The target is a bacterial ArsR family transcriptional regulator.

Target sequence: MRFDELIHQPTRLRIMAYLRGLGTEAQVEFGTLQKALELTEGNLSRHLSKLEEAGYVAIEKGYSGKRPRTWIRLTGTGADAFDRHLAALEALAQQARSQRAPTENRSREETHEDR

Starting binder: DELEELAERFKRILRELIDYLRGSDSPEHRRIADFLENELKSFENNSPGRIIYLVEFSGYADEIAALIQQ

Backbone model:
Amino acid sequence: MRFDELIHQPTRLRIMAYLRGLGTEAQVEFGTLQKALELTEGNLSRHLSKLEEAGYVAIEKGYSGKRPRTWIRLTGTGADAFDRHLAALEALAQQARSQRAPTENRSREETHEDR
Amino acid sequence: DELEELAERFKRILRELIDYLRGSDSPEHRRIADFLENELKSFENNSPGRIIYLVEFSGYADEIAALIQQ
């Protein structure tokens, strides 16, 4: 089972999870995303650039009046990649459950111990 | 709400991995389980912003996957 290396990095996982939770095709302004994840501007910008290079996010620049603004959107490719990554984590959890050792020591304590 | 549903899925993942690691006799696996359990407790305050910080366990996911393959 393979994890997506780009998404598996903790900061990028947080970014992708936030965007996925907004819903398909939703946009968020850079500053809003920065606040929500409590990241520095440089840290967020660096990780977004890597996600954009992979095609997982789209970065759109524009203006609100004369003030520059940057919006971030999860792409369809990014949404599919995140869904596969989460499914891989769920599969790991399912395998862990099926291979979990029994509760030790409890098996020798029978019900007549209830009094 | 998609973010709340994601939060519940991550909590289920954490709980299963913690339980698996607790069944191991490795001191390292017990330390990882302790770390993940603390993350899960912090996560129980379930606010959208806080849910996104739960991803620290992903740093151990590769190691846990290797253990399960044994």

All structures and outcomes here are computed predictions, plausible but not verified by measurement.

The first candidate carries E16→D + Y53→F + V55→I. In the starting binder, E16 on helix 1 lies against target A93 and R97. On helix 3, Y53 hydrogen-bonds to target E38, and V55 rests on target P10, L13 and R14. Provided all three substitutions are present, the binder's hold is predicted to loosen greatly. D16 gains a salt bridge to target R97, but neither F53 nor I55 keeps a steady contact. The fault may lie in helix 3, with its lost hydroxyl or added bulk. The starting design remains the parent, the best so far and the basis of the next candidate.

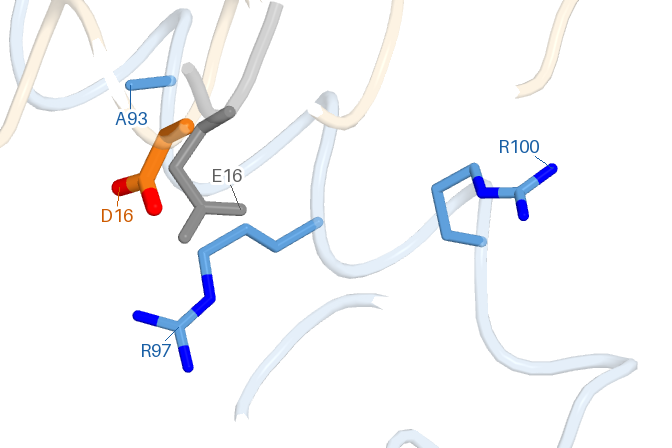
E16→D beside target A93, R97 and R100, with the old side chain gray, the new one orange and target residues blue. The close-ups each come from a single predicted structure, whose polar contacts are dashed; some don't hold up in repeat predictions, and the text doesn't count them.

E2→L replaces a helix 1 glutamate that forms a salt bridge with target R20. With leucine in place, the binder is expected to bind better. L2 settles against target G21, and binder I51 gains contact with target A17. Glycine leaves backbone exposed, and covering it with a nonpolar group may be worth more than a surface ion pair. This candidate becomes the parent.

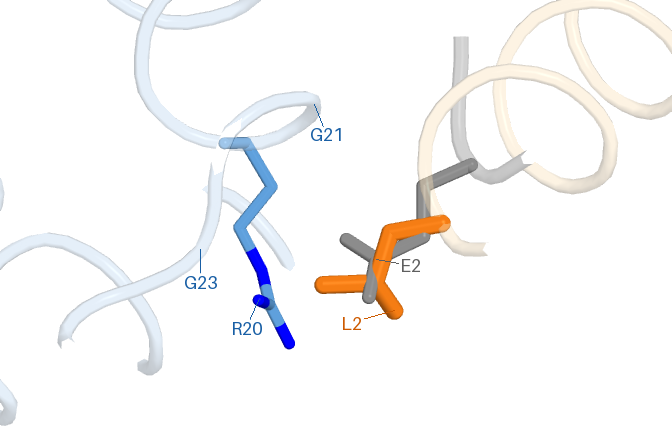
E2→L near target R20, G21 and G23.

Next comes F10→W + E16→Q + L67→V. Binder F10 sits against target F82 and L86, E16 touches target A93 and R97 while pairing with R100, and binder L67 has no regular partner. Under these substitutions, predicted binding is far worse. The model cannot place the binder reliably. Tryptophan may be too large for the site, and glutamine gives up a charge, but neither effect is isolated.

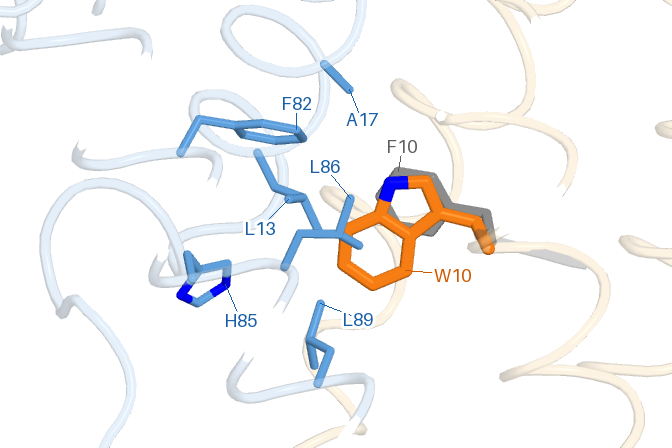
F10→W overlaid on the parent's pose, near target F82, L86 and L89.

In D19→E + D62→Y, the first aspartate lies against target R100 and the second hydrogen-bonds to target H8. With both replaced, the modelled hold loosens sharply. E19 still meets target R100, while Y62 lies on target F3 and H85. Binder I13 loses target A93, and binder I52 loses a backbone hydrogen bond to target R14. These scattered losses may outweigh the new aromatic contact.

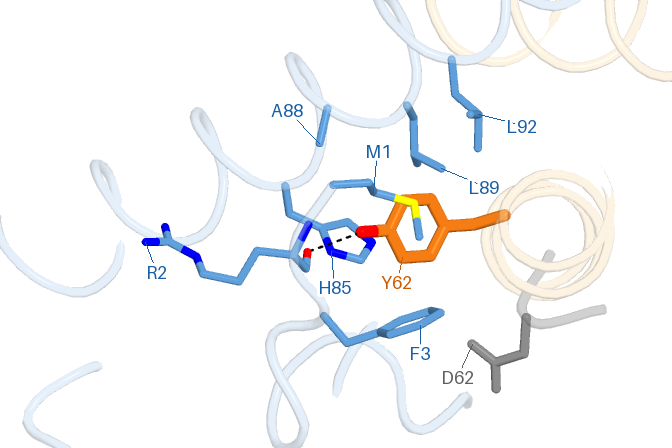
D62→Y near target F3 and H85, with the parent overlaid on the new pose.

L2→Q + V55→Y + S58→L alters both contact helices. Binder L2 touches target G21, V55 touches target R14, and S58 hydrogen-bonds to target H8 and adjoins P10. This candidate is expected to bind much worse. Q2 stays on target G21, Y55 moves to target L13 and A17, and L58 meets target H8 and L13 without the hydrogen bonds. Binder L6 and I51 both lose target A17, suggesting that the larger side chains crowd their neighbours.

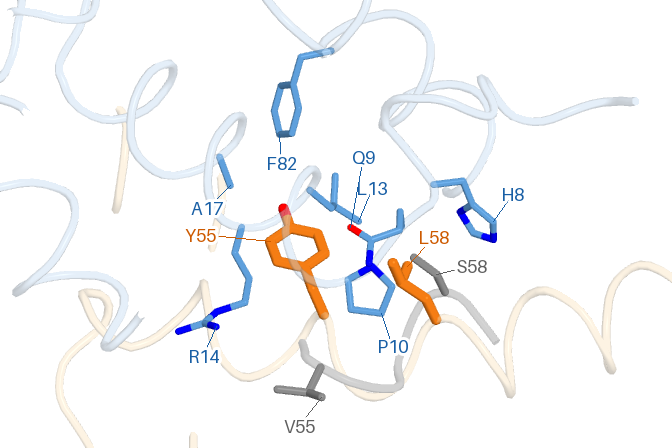
S58→L and V55→Y beside target H8, L13, R14 and A17.

The next candidate is E16→D + Y53→D + D62→Y. In the parent, E16 pairs with target R100, Y53 has no lasting contact, and D62 hydrogen-bonds to target H8. Under this combination, computed binding is better. The binder shifts, D16 pairs with target R97, and Y62 spreads across target H8, Q9, P10 and L13, while D53 remains free. That broad seat for the ring may help. Both E16→D and D62→Y appeared in poorer candidates, so their value cannot be read from one combination. All three substitutions enter the parent.

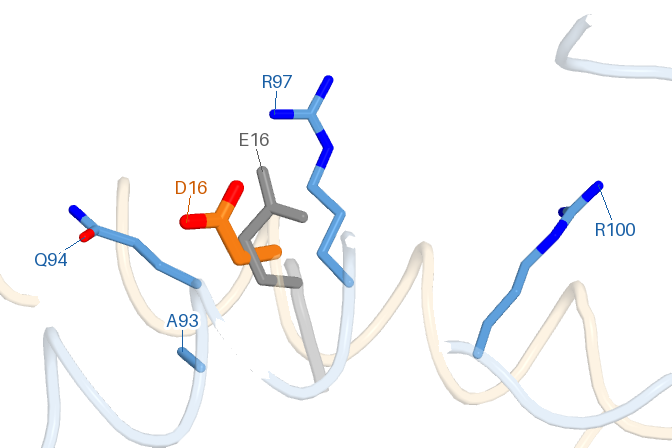
E16→D near target A93, Q94, R97 and R100.

Y20→E + S24→T + I68→Y changes two binder residues that touch target A96, namely Y20 and I68, along with a free loop serine. Y20 also meets target R100. Provided these changes are present, the predicted grip weakens greatly. No dependable bound arrangement emerges. A carboxylate probably covers alanine poorly compared with an aromatic ring, although the other substitutions may contribute.

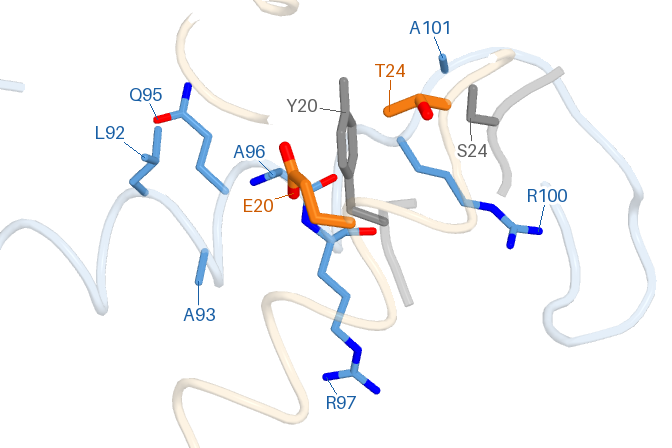
Y20→E and S24→T overlaid on the parent's pose, near target A96, R97 and R100.

In I51→L + Q69→R, the original isoleucine nestles among target Y18, G21 and L22, while the glutamine only grazes target F3. With this pair in place, the binder is predicted to bind far worse. L51 merely brushes target A17, R69 reaches target L92, and binder I68 loses target A96. Leucine is as hydrophobic as isoleucine but branches farther from the backbone, so its lost contacts suggest that shape matters here.

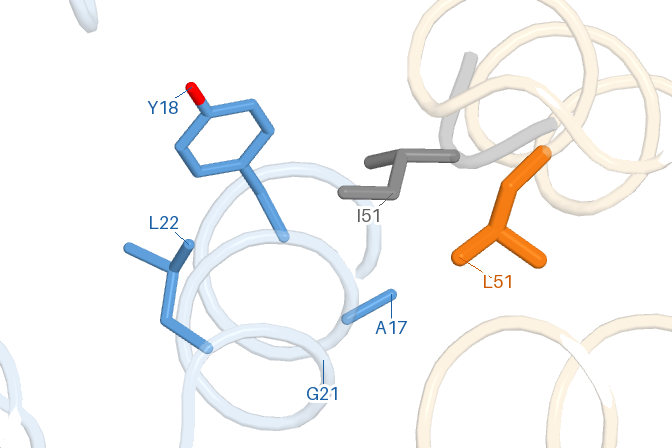
I51→L beside target A17, Y18, G21 and L22.

I51→E changes only the residue facing target Y18, G21 and L22. Under this substitution, modelled binding is far worse, and the binder finds no convincing placement. The likely reason is that a charge must shed water to enter this nonpolar patch, with no opposite charge there to compensate.

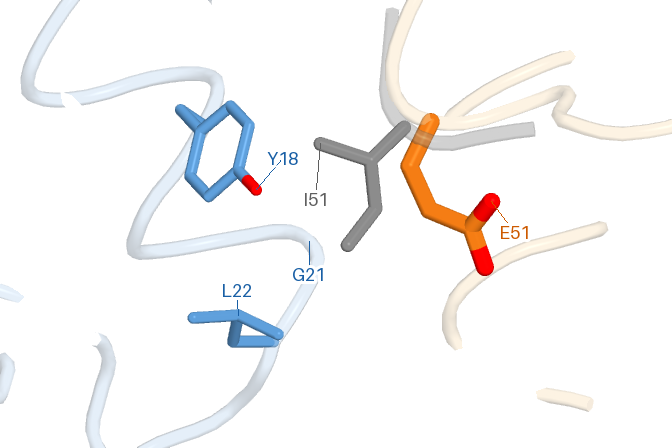
I51→E overlaid on the parent's pose, beside target Y18, G21 and L22.

F10→Y + I51→H alters the binder's contact with target F82 and L86 together with its contact with target Y18, G21 and L22. With both substitutions present, the hold is expected to loosen greatly. The position of the binder becomes uncertain. Each change brings polar atoms to a nonpolar surface, so either could be responsible.

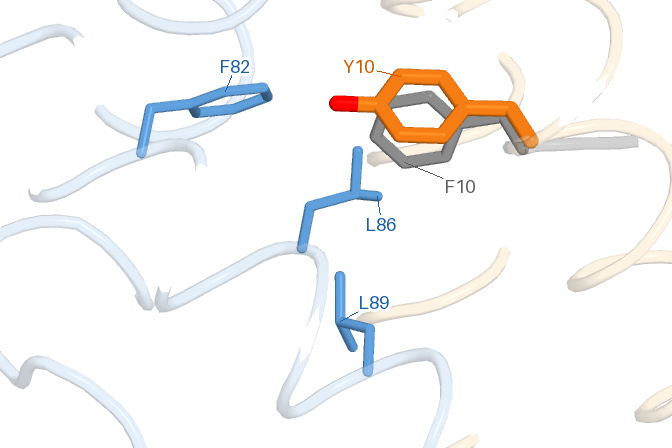
F10→Y overlaid on the parent's pose, near target F82, L86 and L89.

S24→H replaces a binder loop residue with no consistent target partner. With histidine in place, the model predicts much weaker binding. H24 skims target A101 and N105, and the binder moves. Despite some new contacts along helix 1, binder D19 loses its salt bridge to target R97, and I51 leaves target Y18. The cost seems to arise indirectly, through the repositioning.

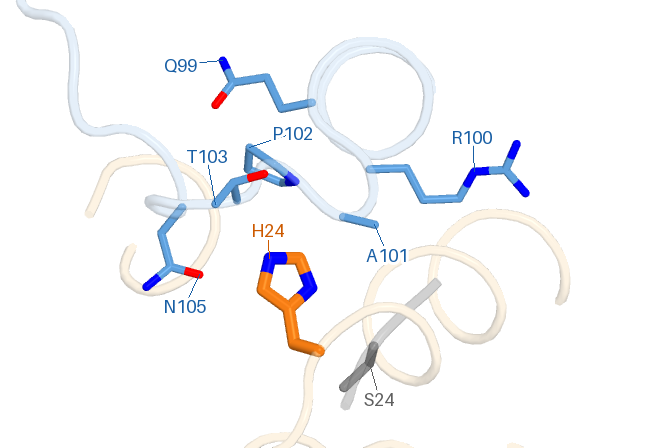
S24→H near target R100, A101 and N105.

R9→K + D19→S + R22→Y changes three charged residues of helix 1. R9 lies on target L86 and pairs with E90, binder D19 pairs with target R97, and binder R22 is free. Under these substitutions, predicted binding is far worse, with no trustworthy complex to inspect. Serine cannot form a salt bridge and lysine has less reach than arginine, so both ion pairs may suffer.

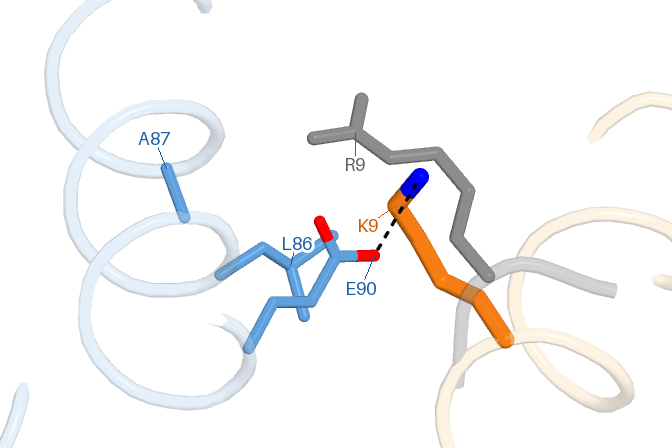
R9→K beside target L86, A87 and E90.

R9→Y + R22→K + L54→I again replaces the partner of target L86 and E90 and the free R22, this time with binder L54, which touches target A17. Given all three changes, the computed hold loosens severely. The model settles on no clear docking position. Loss of the charge opposite target E90 is a plausible cause, though the branching of I54 could also matter.

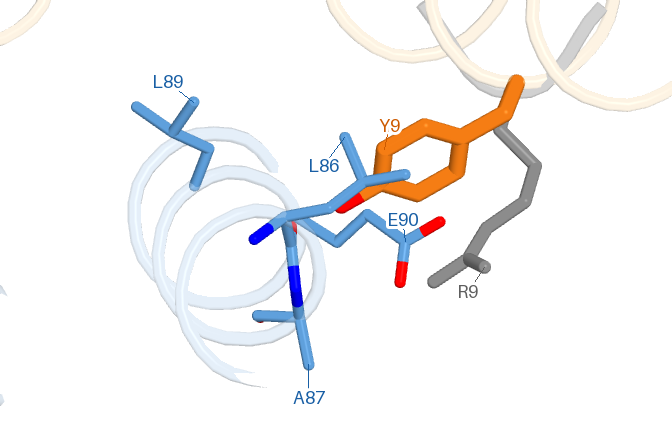
R9→Y overlaid on the parent's pose, near target L86, L89 and E90.

L17→F + G59→A enlarges a leucine that touches target A93 and a helix 3 glycine with no steady contact. With the pair in place, the binder is predicted to bind better. F17 covers target L92 and A93, and A59 reaches target R14. Binder I13 and V55 also gain target A93 and A17, respectively. Both substitutions probably fill spare room, and alanine may steady the helix, but their shares cannot be separated. Both pass into the parent.

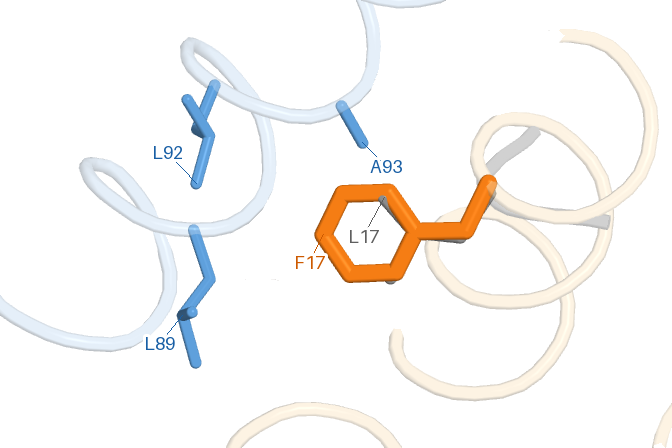
L17→F beside target L89, L92 and A93.

In L6→I + L21→F + A65→Q, binder L6 starts against target R20 and A65 against target F3, while binder L21 has no partner. Under this combination, modelled binding is worse. I6 adds target F82, F21 stays free, and Q65 touches target L92 and hydrogen-bonds to the backbone of target M1. However, the binder shifts and I51 leaves its whole patch, a loss the new contacts apparently do not repay.

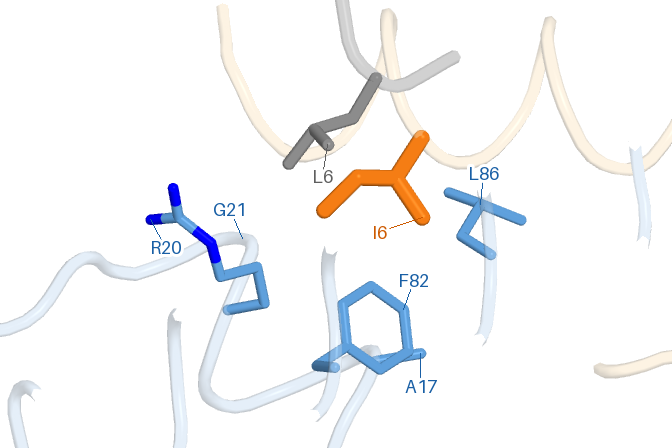
L6→I near target A17, R20 and F82.

E56→P replaces a helix 3 residue that makes no regular contact with the target. Provided proline is present, the hold is predicted to slacken greatly. P56 likewise has no partner, yet the binder moves and I51 loses target G21 and L22. Proline lacks the amide hydrogen needed within a helix, so it probably distorts the scaffold that presents the contact residues.

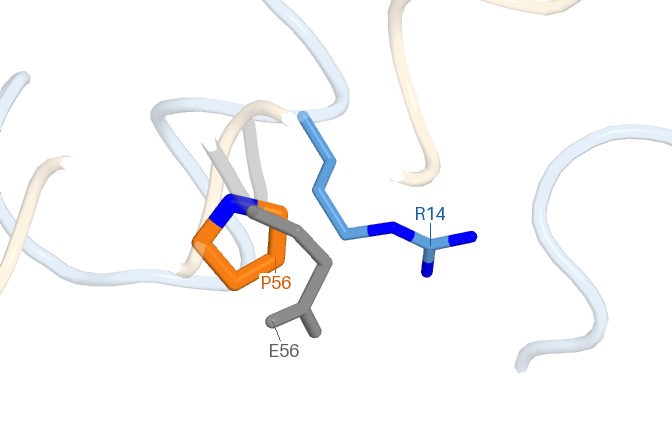
E56→P near target R14, with the parent overlaid on the new pose.

G49→L + E56→P combines that proline with a change at a loop glycine, also without a target partner. With both in place, the binder is expected to bind far worse than the parent. L49 reaches target Y18 and A36, but binder I51 again parts from target G21 and L22. The added contact seems unable to offset a disturbed helix.

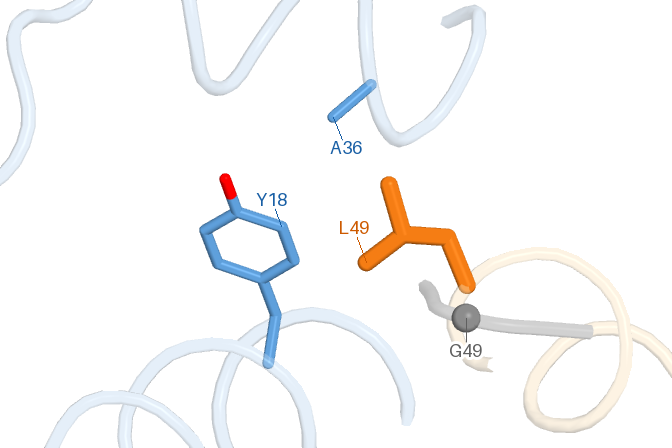
G49→L near target Y18 and A36, with the parent overlaid on the new pose.

R9→N + D16→F + I51→Y replaces the salt-bridge partners of target E90 and R97 and the isoleucine on target Y18, G21 and L22. Under these substitutions, computed binding is far worse. No reliable binding geometry is found. Removing two ion pairs while putting a large ring in the isoleucine's site offers several possible causes.

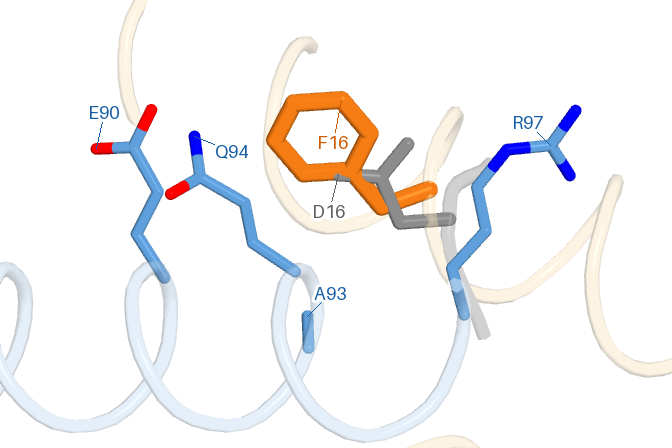
D16→F beside target E90, A93, Q94 and R97.

L6→I + E56→P changes a leucine resting on target R20 and the free helix 3 glutamate. With both present, the predicted hold is much looser. I6 adds target F82, P56 has no steady contact, and the shifted binder draws I51 away from target Y18 and G21. The resemblance to E56→P alone points to the proline.

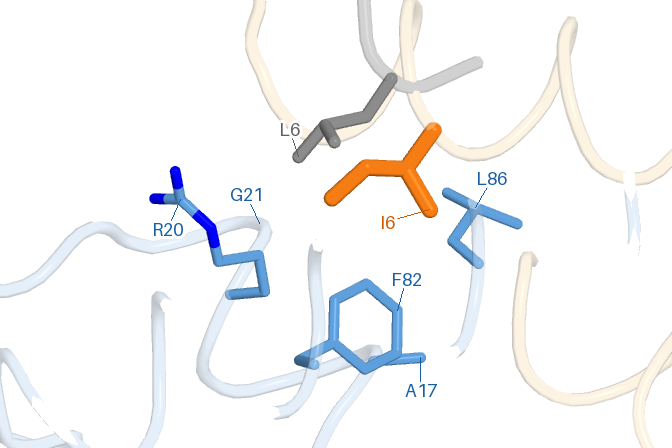
L6→I beside target R20, G21 and F82.

The best design is therefore the parent carrying E2→L + E16→D + L17→F + Y53→D + G59→A + D62→Y. It is predicted to bind far better than the starting binder, with a confidently modelled interface.

Final binder: DLLEELAERFKRILRDFIDYLRGSDSPEHRRIADFLENELKSFENNSPGRIIDLVEFSAYAYEIAALIQQ

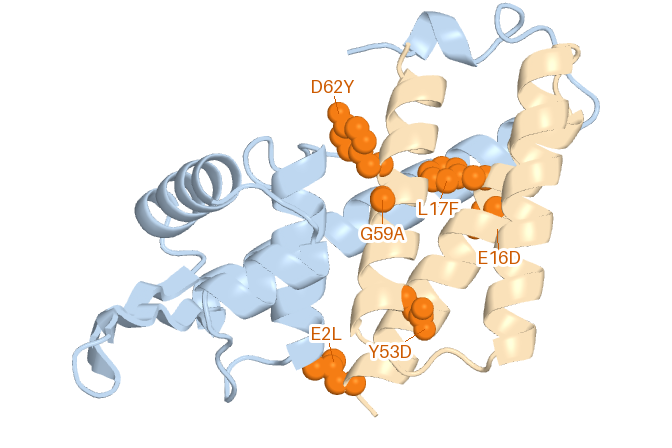
The final complex, with the target pale blue, the binder pale orange and side chains that differ from the start as orange spheres.

For this target, the predictions favor two helices with a largely nonpolar face edged by salt bridges. On binder helix 1, F10 covers target F82 and L86, while I13, F17 and Y20 supply aliphatic and aromatic surface along target L89, L92, A93 and A96. Leucines at binder positions 2 and 6 lie against target R20. Arginine at position 9 and aspartate at 16 complement target E90 and R97.

On binder helix 3, the predictions favor isoleucine at 51 against target Y18, G21 and L22. Every candidate replacing it fares much worse, although only glutamate is tested alone. Binder L54 and V55 cover target A17, small residues at 58 and 59 fit against target L13 and R14, and tyrosine at 62 appears useful when it lies across target H8 to P10 and L13. The results argue against polar groups at binder positions 10 and 51, added bulk at 55 and 58, loss of the arginine at 9, and proline within helix 3. Even a position without contacts, such as binder S24, calls for care, because a substitution there can move the modelled interface.